Side-chain changes in a nanobody against a NimA-like flavoprotein

A tyrosine on a β-strand marks this site on the target, a nitroimidazole reductase NimA-like FMN-containing flavoprotein from Bacillales. The site also includes a histidine-bearing helix and loops near both ends of the chain. Every statement about binding here rests on a prediction for the interface, with structures and outcomes alike computed rather than measured.

Target sequence: MYSSIRLKLRECTEESAIQHFLEHAEKGFLGLSADDTPYVVPLNFVWRENAIYFHGAAEGRKVDYMQRNARGCFTVSQSYGTLTSPVPAHIDTAYMSVMLFGRLSTVDTLEEATSVMQAMIDKYMPGFYNKPLAAQHLDKHRSSLGSRTMIYKLAVESMSAKSNALQDELLFHPGMTLQDQIAKKTL

Starting nanobody (VHH) sequence: EVQLVESGGGLVQAGGSLRLSCAASGFSYSPLFTDWYRQAPGKQRVVVASINIYDRLTYSNSVKGRFTISRDNAKNTVYLQMNSLKPEDTAVYYCAALSFAPGSNPVKLYWGQGTQVTVSS

Modelled complex:
């Protein structure tokens, strides 16, 4: 239990809102570590069955880190604007964010990997293909023209979500000034 | 009180068209997303179309090219224009909105009560 009283108003605990946010978010950041060295990589992903799935090459720096330490943190965040204040220390952001902690693994079956890749296609290229993805597109024979495409999974063990509401009257727009904001509140 | 009210459902012959409306009221903040879901008999509720606060549109594969989501901010209303309707489009259609709410859980997913669409063969 690591939440503080000052952060309680920003905690987002409604599961359906978190699920919706994760389903529609376009990009996340995977945090890895090995030998006290952090590594963060941006990824396209799908959220399903309490897990984050992403694809990538079978080798490289990300894979090396995952093999040395299977624990990962996946962060998704969306900004909705900057909230103005006459006091610079009180300037804030309207946002929603989710942090997901868990363990990384490779999706081992061709059936699961094909299903996940289909979900990726449906999310990022809806309607581009007129037929479901055939499993042979993920087969080793096809990937020998480039690197093999692997599907990776973060099995989520814990999460936290935070948000800060979009307050239209405080929302910054280019050209807005403090003087204009003060004048609006003075009769 | 936040409300989403769907309208425009009904019975239509295959190949026909309907336009659903989702009128929003009582929101303190503009919705981050407004979605259309549908639930066919004996099936789970699935999203068919979404529009976000930046007017980015998404569609499920089963409706792409036939359905169009749009928004009229002056009327606080989101529409689903459904063309070339098929019997498999028969479902209860729900409007949902993801929006900030006051209090300790500032983001919430709100639901309408649904409107029936029946497509006869």
């Amino acid at each position: 239990m690591y939440s503080s009283i000052r952060l309680k108003l920003r905690e987002c605990t409604e599961e359906s809102a978190i699920q919706h946010f994760l389903e529609h978010a376009e990009k996340g950041f995977l945090g890895l570590s090995a030998d006290d060295t952090p590594y963060v990589v941006p990824l396209n992903f799908v959220w399903r069955e309490n897990a984050i799935y992403f694809h990538g090459a079978a080798e490289g720096r990300k894979v090396d880190y995952m093999q040395r330490n299977a624990r990962g943190c996946f962060t998704v965040s969306q900004s909705y604007g900057t909230l103005t204040s006459p006091v610079p220390a009180h300037i804030d952001t309207a946002y929603m964010s989710v942090m997901l902690f868990g363990r990384l693994s490779t999706v081992d079956t061709l059936e699961e990997a094909t299903s996940v890749m289909q979900a990726m296609i449906d999310k990022y290229m809806p309607g581009f293909y007129n037929k479901p993805l055939a499993a042979q597109h993920l087969d080793k024979h096809r990937s020998s023209l480039g690197s093999r495409t692997m599907i990776y999974k973060l099995a989520v063990e814990s999460m936290s979500a935070k948000s800060n509401a979009l307050q239209d009257e405080l929302l910054f727009h280019p050209g807005m000034t403090l003087q204009d904001q003060i004048a609006k509140k003075t009769l | 009180e936040v409300q989403l009210v769907e309208s425009g459902g009904g019975l239509v012959q295959a190949g026909g068209s309907l336009r659903l409306s989702c009128a929003a009221s009582g929101f303190s903040y503009s919705p981050l997303f407004t979605d259309w879901y549908r639930q066919a008999p004996g099936k789970q509720r699935v999203v068919v179309a979404s529009i976000n606060i930046y007017d980015r549109l998404t569609y499920s594969n089963s409706v792409k090219g036939r359905f169009t989501i749009s928004r009229d901010n002056a009327k606080n209303t989101v529409y689903l224009q459904m063309n070339s309707l098929k019997p498999e489009d028969t479902a209860v259609y729900y409007c949902a909105a993801l929006s900030f709410a006051p209090g300790s859980n500032p983001v919430k997913l709100y639901w309408g009560q649904g409107t029936q669409v029946t497509v006869s063969s």

Numbering runs sequentially along each chain and follows no antibody scheme. Each round makes a change to the template, the best nanobody so far, and is compared with it.

Round 1. P106T, in CDR3, greatly increases predicted affinity. The starting design cannot be placed reliably on the target, whereas the variant settles with Thr106 against target Cys12. Proline restricts the backbone and lacks an amide hydrogen, so its removal may let the loop fit alongside the target's N-terminal segment. The change is carried forward.

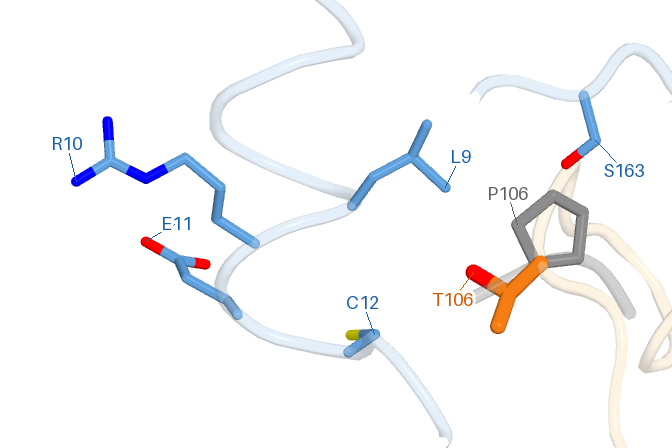
P106T near target Glu11, Cys12 and Ser163, with the old side chain gray, the new one orange and target residues blue. Each close-up shows one of several predicted models, with close polar atoms joined by dashes; some don't hold up in repeat predictions, and the text doesn't count them.

Round 2. With Y29S, in CDR1, predicted affinity increases sharply. Tyr29 lies against target Ala165, Leu166 and Gln167, while serine meets only Leu166. Since less contact gives a better result, the ring probably crowds this target loop. Ser29 joins the template.

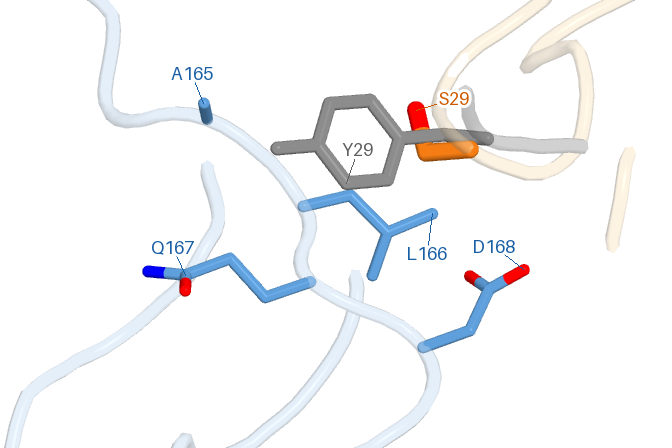
Y29S beside target Ala165, Leu166, Gln167 and Asp168.

Round 3. N52D, in CDR2, leaves predicted affinity about the same. Neither side chain consistently reaches the target, which may be why the added charge is tolerated. Binder Leu109 loses contact with target Ser16 at no evident cost. The template keeps Asn52.

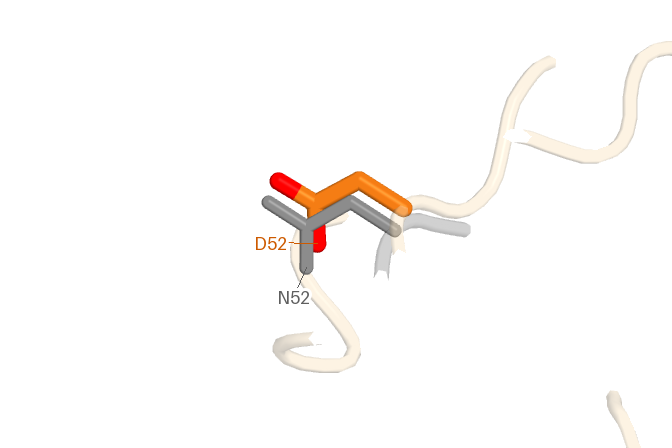
N52D, with no target residue close enough to be drawn.

Round 4. After S104F, in CDR3, predicted affinity holds steady. Serine and phenylalanine both merely graze target Ala165, so the ring apparently finds little to cover. Elsewhere, binder Phe100 shifts from target Ser163 to Tyr80, and a hydrogen bond from the binder's Val107 backbone to target Thr13 replaces one from Thr106 to the target's Cys12 backbone. Ser104 stays.

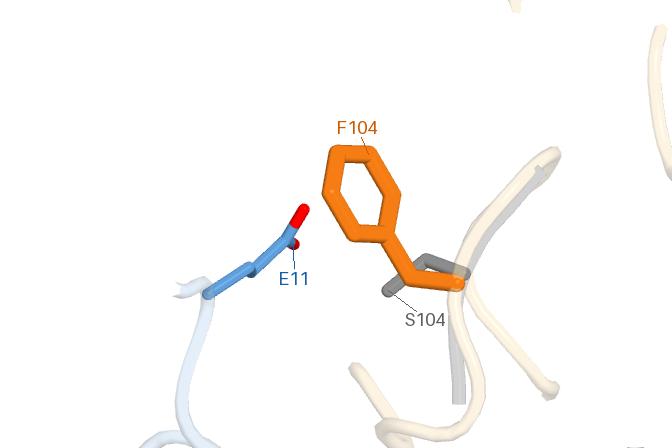
S104F shown with target Glu11.

Round 5. N105F, also in CDR3, decreases predicted affinity. Asn105 rests against target Ser163 and Asn164 and hydrogen-bonds to the backbone of Ala165. Phenylalanine retains only this position's main-chain bond to Ser163, and binder Thr106 loses its bond to target Cys12. A small polar amide seems to suit this strand end better than a ring, and Asn105 is retained.

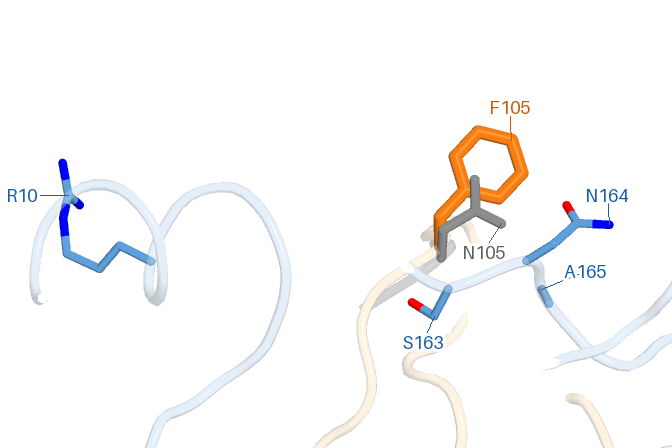
N105F near target Arg10, Ser163, Asn164 and Ala165.

Round 6. The CDR2 change Y54F increases predicted affinity. Tyrosine hydrogen-bonds to the backbone of target Ser79, whereas phenylalanine lies against Gln78 and Tyr80. Without a hydroxyl to satisfy, the ring may seat more closely. CDR3 also adjusts, bringing Thr106 against target Thr13, but most of its shifts occur without benefit in round 4, making the ring's new fit the likelier cause. Phe54 enters the template.

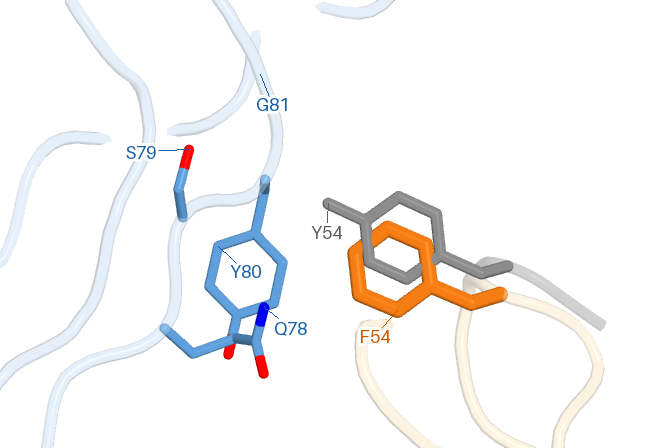
Y54F beside target Gln78, Ser79 and Tyr80.

Round 7. L32W, in CDR1, brings a large decrease in predicted affinity. Leu32 sits against target Tyr80, and tryptophan extends to Phe21 and Gln78 as well. However, binder Ile53 leaves Tyr80, and binder Thr106 and Val107 disengage from target Thr13. The bulky indole probably displaces the other loops. Leu32 is kept.

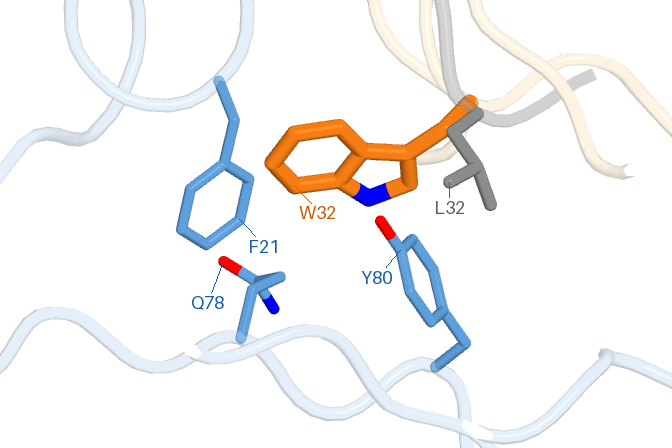
L32W with target Phe21, Gln78 and Tyr80.

Round 8. S30R, in CDR1, has no appreciable effect on predicted affinity. Ser30 hydrogen-bonds to target Asp168 through both backbone and side chain. Arginine keeps the backbone bond, lies along the aspartate and forms a salt bridge with it, apparently an even trade given the cost of ordering a long side chain. Ser30 remains.

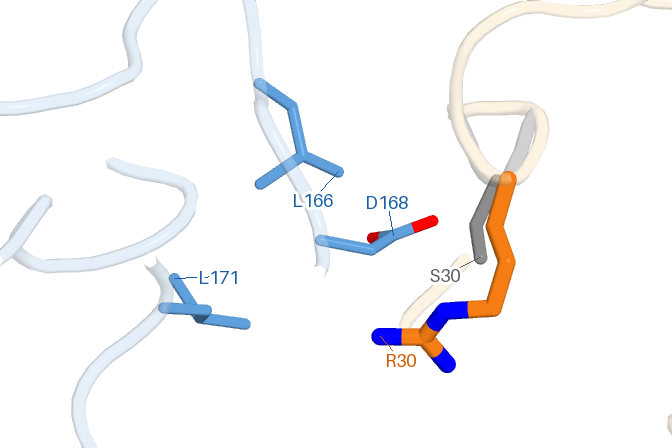
S30R near target Leu166, Asp168 and Leu171.

Round 9. With T106Y, in CDR3, predicted affinity is essentially unchanged. Threonine contacts target Glu11, Cys12 and Thr13; tyrosine also reaches Glu14 and hydrogen-bonds to its backbone. Binder Val107 switches its backbone bond from Thr13 to Glu14, while binder Phe100 leaves target Tyr80. Gains and losses may cancel, and the template keeps Thr106.

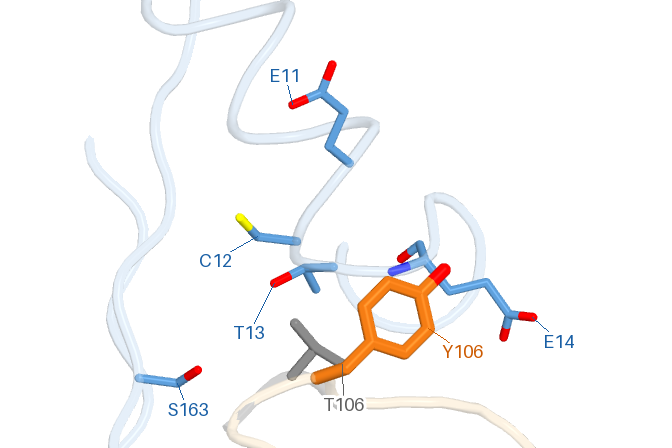
T106Y alongside target Glu11, Cys12, Thr13 and Glu14.

Round 10. F100V, in CDR3, decreases predicted affinity. Phe100 spans target Tyr80, Asn164, Ala165 and Leu166, but valine reaches only Ala165, and CDR3 loses contacts with target Cys12 and Thr13. New hydrogen bonds from binder Ser29 and Asn105 to the target backbone do not compensate. Valine, though hydrophobic, appears too short and is not adopted.

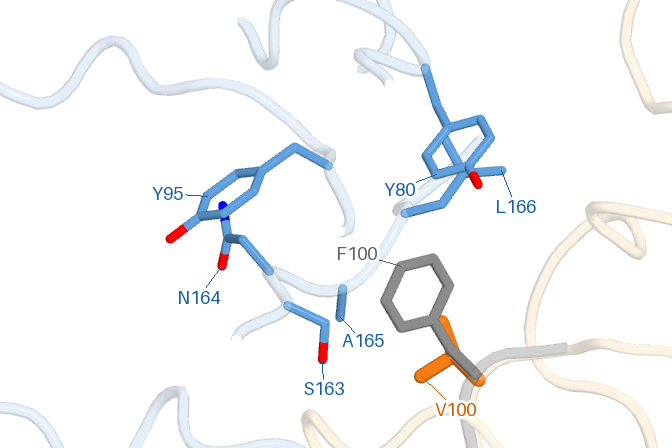
F100V among target Tyr80, Asn164, Ala165 and Leu166.

Round 11. When the same position receives F100S, predicted affinity decreases. Serine only brushes target Ala165 and Leu166. The binder also loses the Ser30 side-chain bond to target Asp168, along with CDR3 contacts to target Asn164 and Cys12. Together with valine, this suggests that a large ring is needed to fill the space. Phe100 stays.

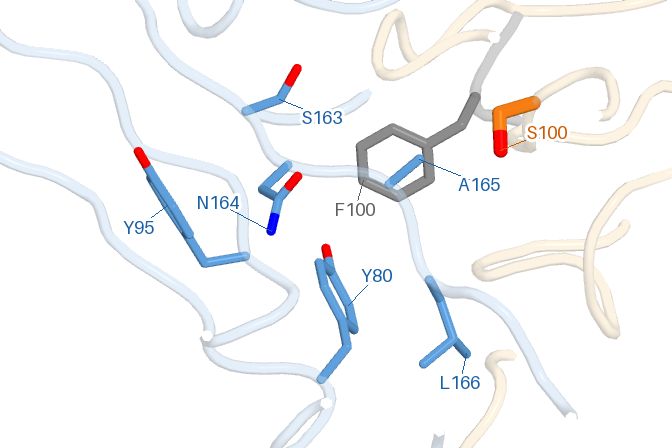
F100S with target Tyr80, Asn164, Ala165 and Leu166.

Round 12. L32R, in CDR1, decreases predicted affinity steeply. Arginine still meets target Tyr80 and adds Leu166, but binder Phe54 comes off Tyr80, Ser30 loses its side-chain bond to target Asp168, and Thr106 parts from target Cys12. Like tryptophan, arginine probably overfills a leucine-sized space, and its charge may add a penalty. The template is unaltered.

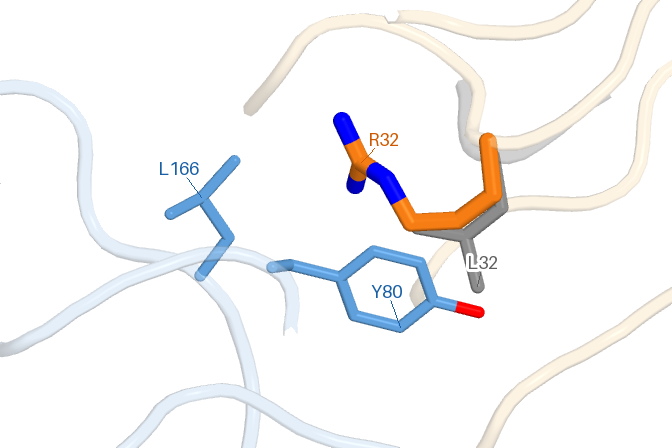
L32R near target Tyr80 and Leu166.

Round 13. Following T106S, in CDR3, predicted affinity stays level. Serine keeps the contact with target Cys12 but gives up Glu11 and Thr13. Serine, threonine and tyrosine thus perform alike, suggesting that the gain in round 1 comes mainly from removing proline. Thr106 is retained.

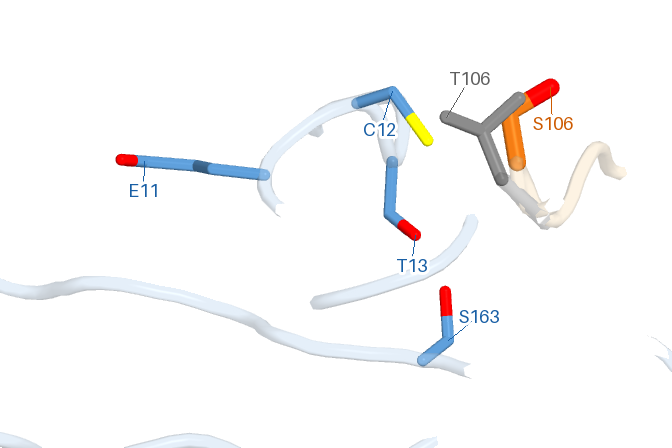
T106S beside target Glu11, Cys12 and Thr13.

Round 14. F33Y, in CDR1, makes little difference to predicted affinity. Either ring rests against His20 and His24 on the target helix, and the hydroxyl gains no partner. The backbone bond from binder Val107 to target Thr13 disappears without evident penalty. Phe33 remains in the template.

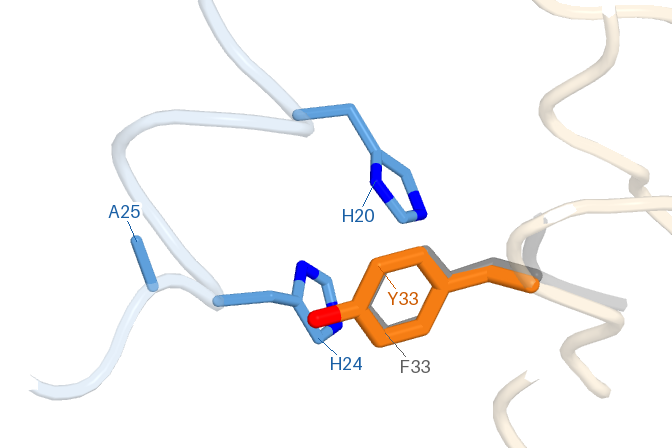
F33Y with target His20, His24 and Ala25.

Round 15. With F54H, in CDR2, predicted affinity decreases. Where phenylalanine covers target Gln78 and Tyr80, histidine makes only glancing contact with Ser79 and Tyr80. Binder Phe100 also leaves Tyr80, and Thr106 withdraws from target Cys12 and Thr13. As with tyrosine, the more polar ring seems less suited to this surface. Phe54 is kept.

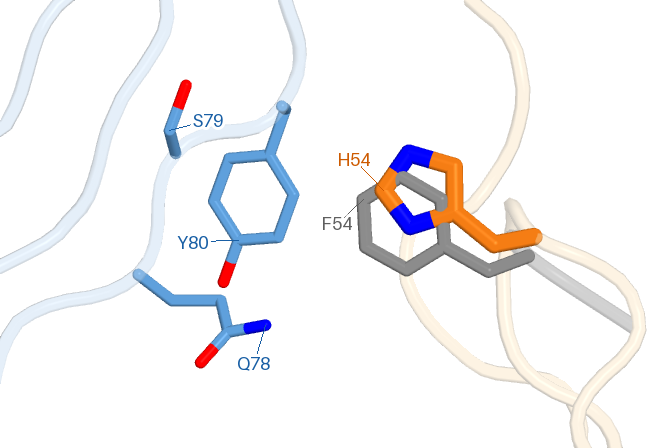
F54H near target Gln78, Ser79 and Tyr80.

Round 16. F33L, in CDR1, produces a decrease in predicted affinity. Leucine reaches target His24 but no longer His20. Binder framework residue Tyr37 engages His20 and Leu98 meets target Phe21, while binder Phe100 and Val107 lose target Tyr80 and Ala17, respectively. Given that tyrosine is tolerated, a flat aromatic ring probably spans the histidines best. Phe33 stays.

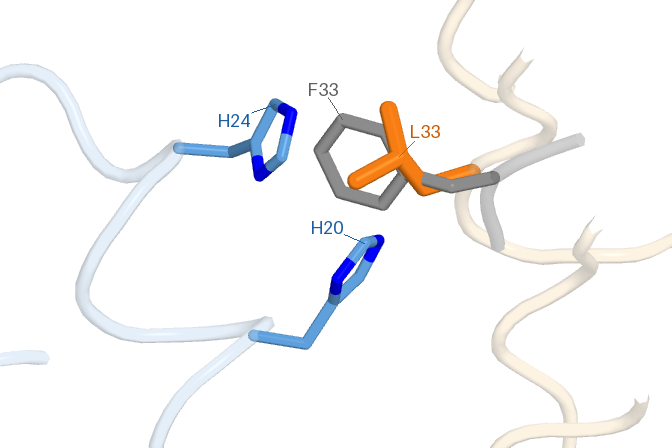
F33L beside target His20 and His24.

The best design overall is Y29S/Y54F/P106T, which has a confidently modelled interface and far higher predicted affinity than the starting nanobody.

Final sequence: EVQLVESGGGLVQAGGSLRLSCAASGFSSSPLFTDWYRQAPGKQRVVVASINIFDRLTYSNSVKGRFTISRDNAKNTVYLQMNSLKPEDTAVYYCAALSFAPGSNTVKLYWGQGTQVTVSS

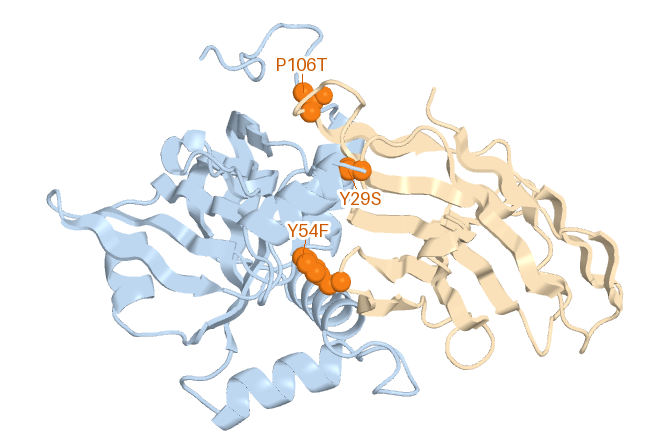
The whole final complex, with the target pale blue, the binder pale orange and the side chains that differ from the start as orange spheres.

The predictions favor a binder that surrounds target Tyr80 with well-fitted nonpolar side chains: Leu32, Phe54 and Phe100, accompanied by the untested Ile53. They also favor an aromatic ring at binder position 33 against target His20 and His24. Along the target's Ser163 to Asp168 stretch, the preferred binder has a small residue at 29, asparagine at 105, and serine or arginine at 30. Binder position 106 accepts threonine, serine or tyrosine, and the changes tried at 52 and 104 are neutral. Binder Asp35 hydrogen-bonds to target His20 and binder Arg56 forms a salt bridge with target Glu26, though neither contribution is tested.

The largest predicted penalties come from proline at binder position 106, tyrosine at 29, and tryptophan or arginine at 32. Also to be avoided are small side chains at 100, polar rings at 54, leucine at 33 and phenylalanine at 105.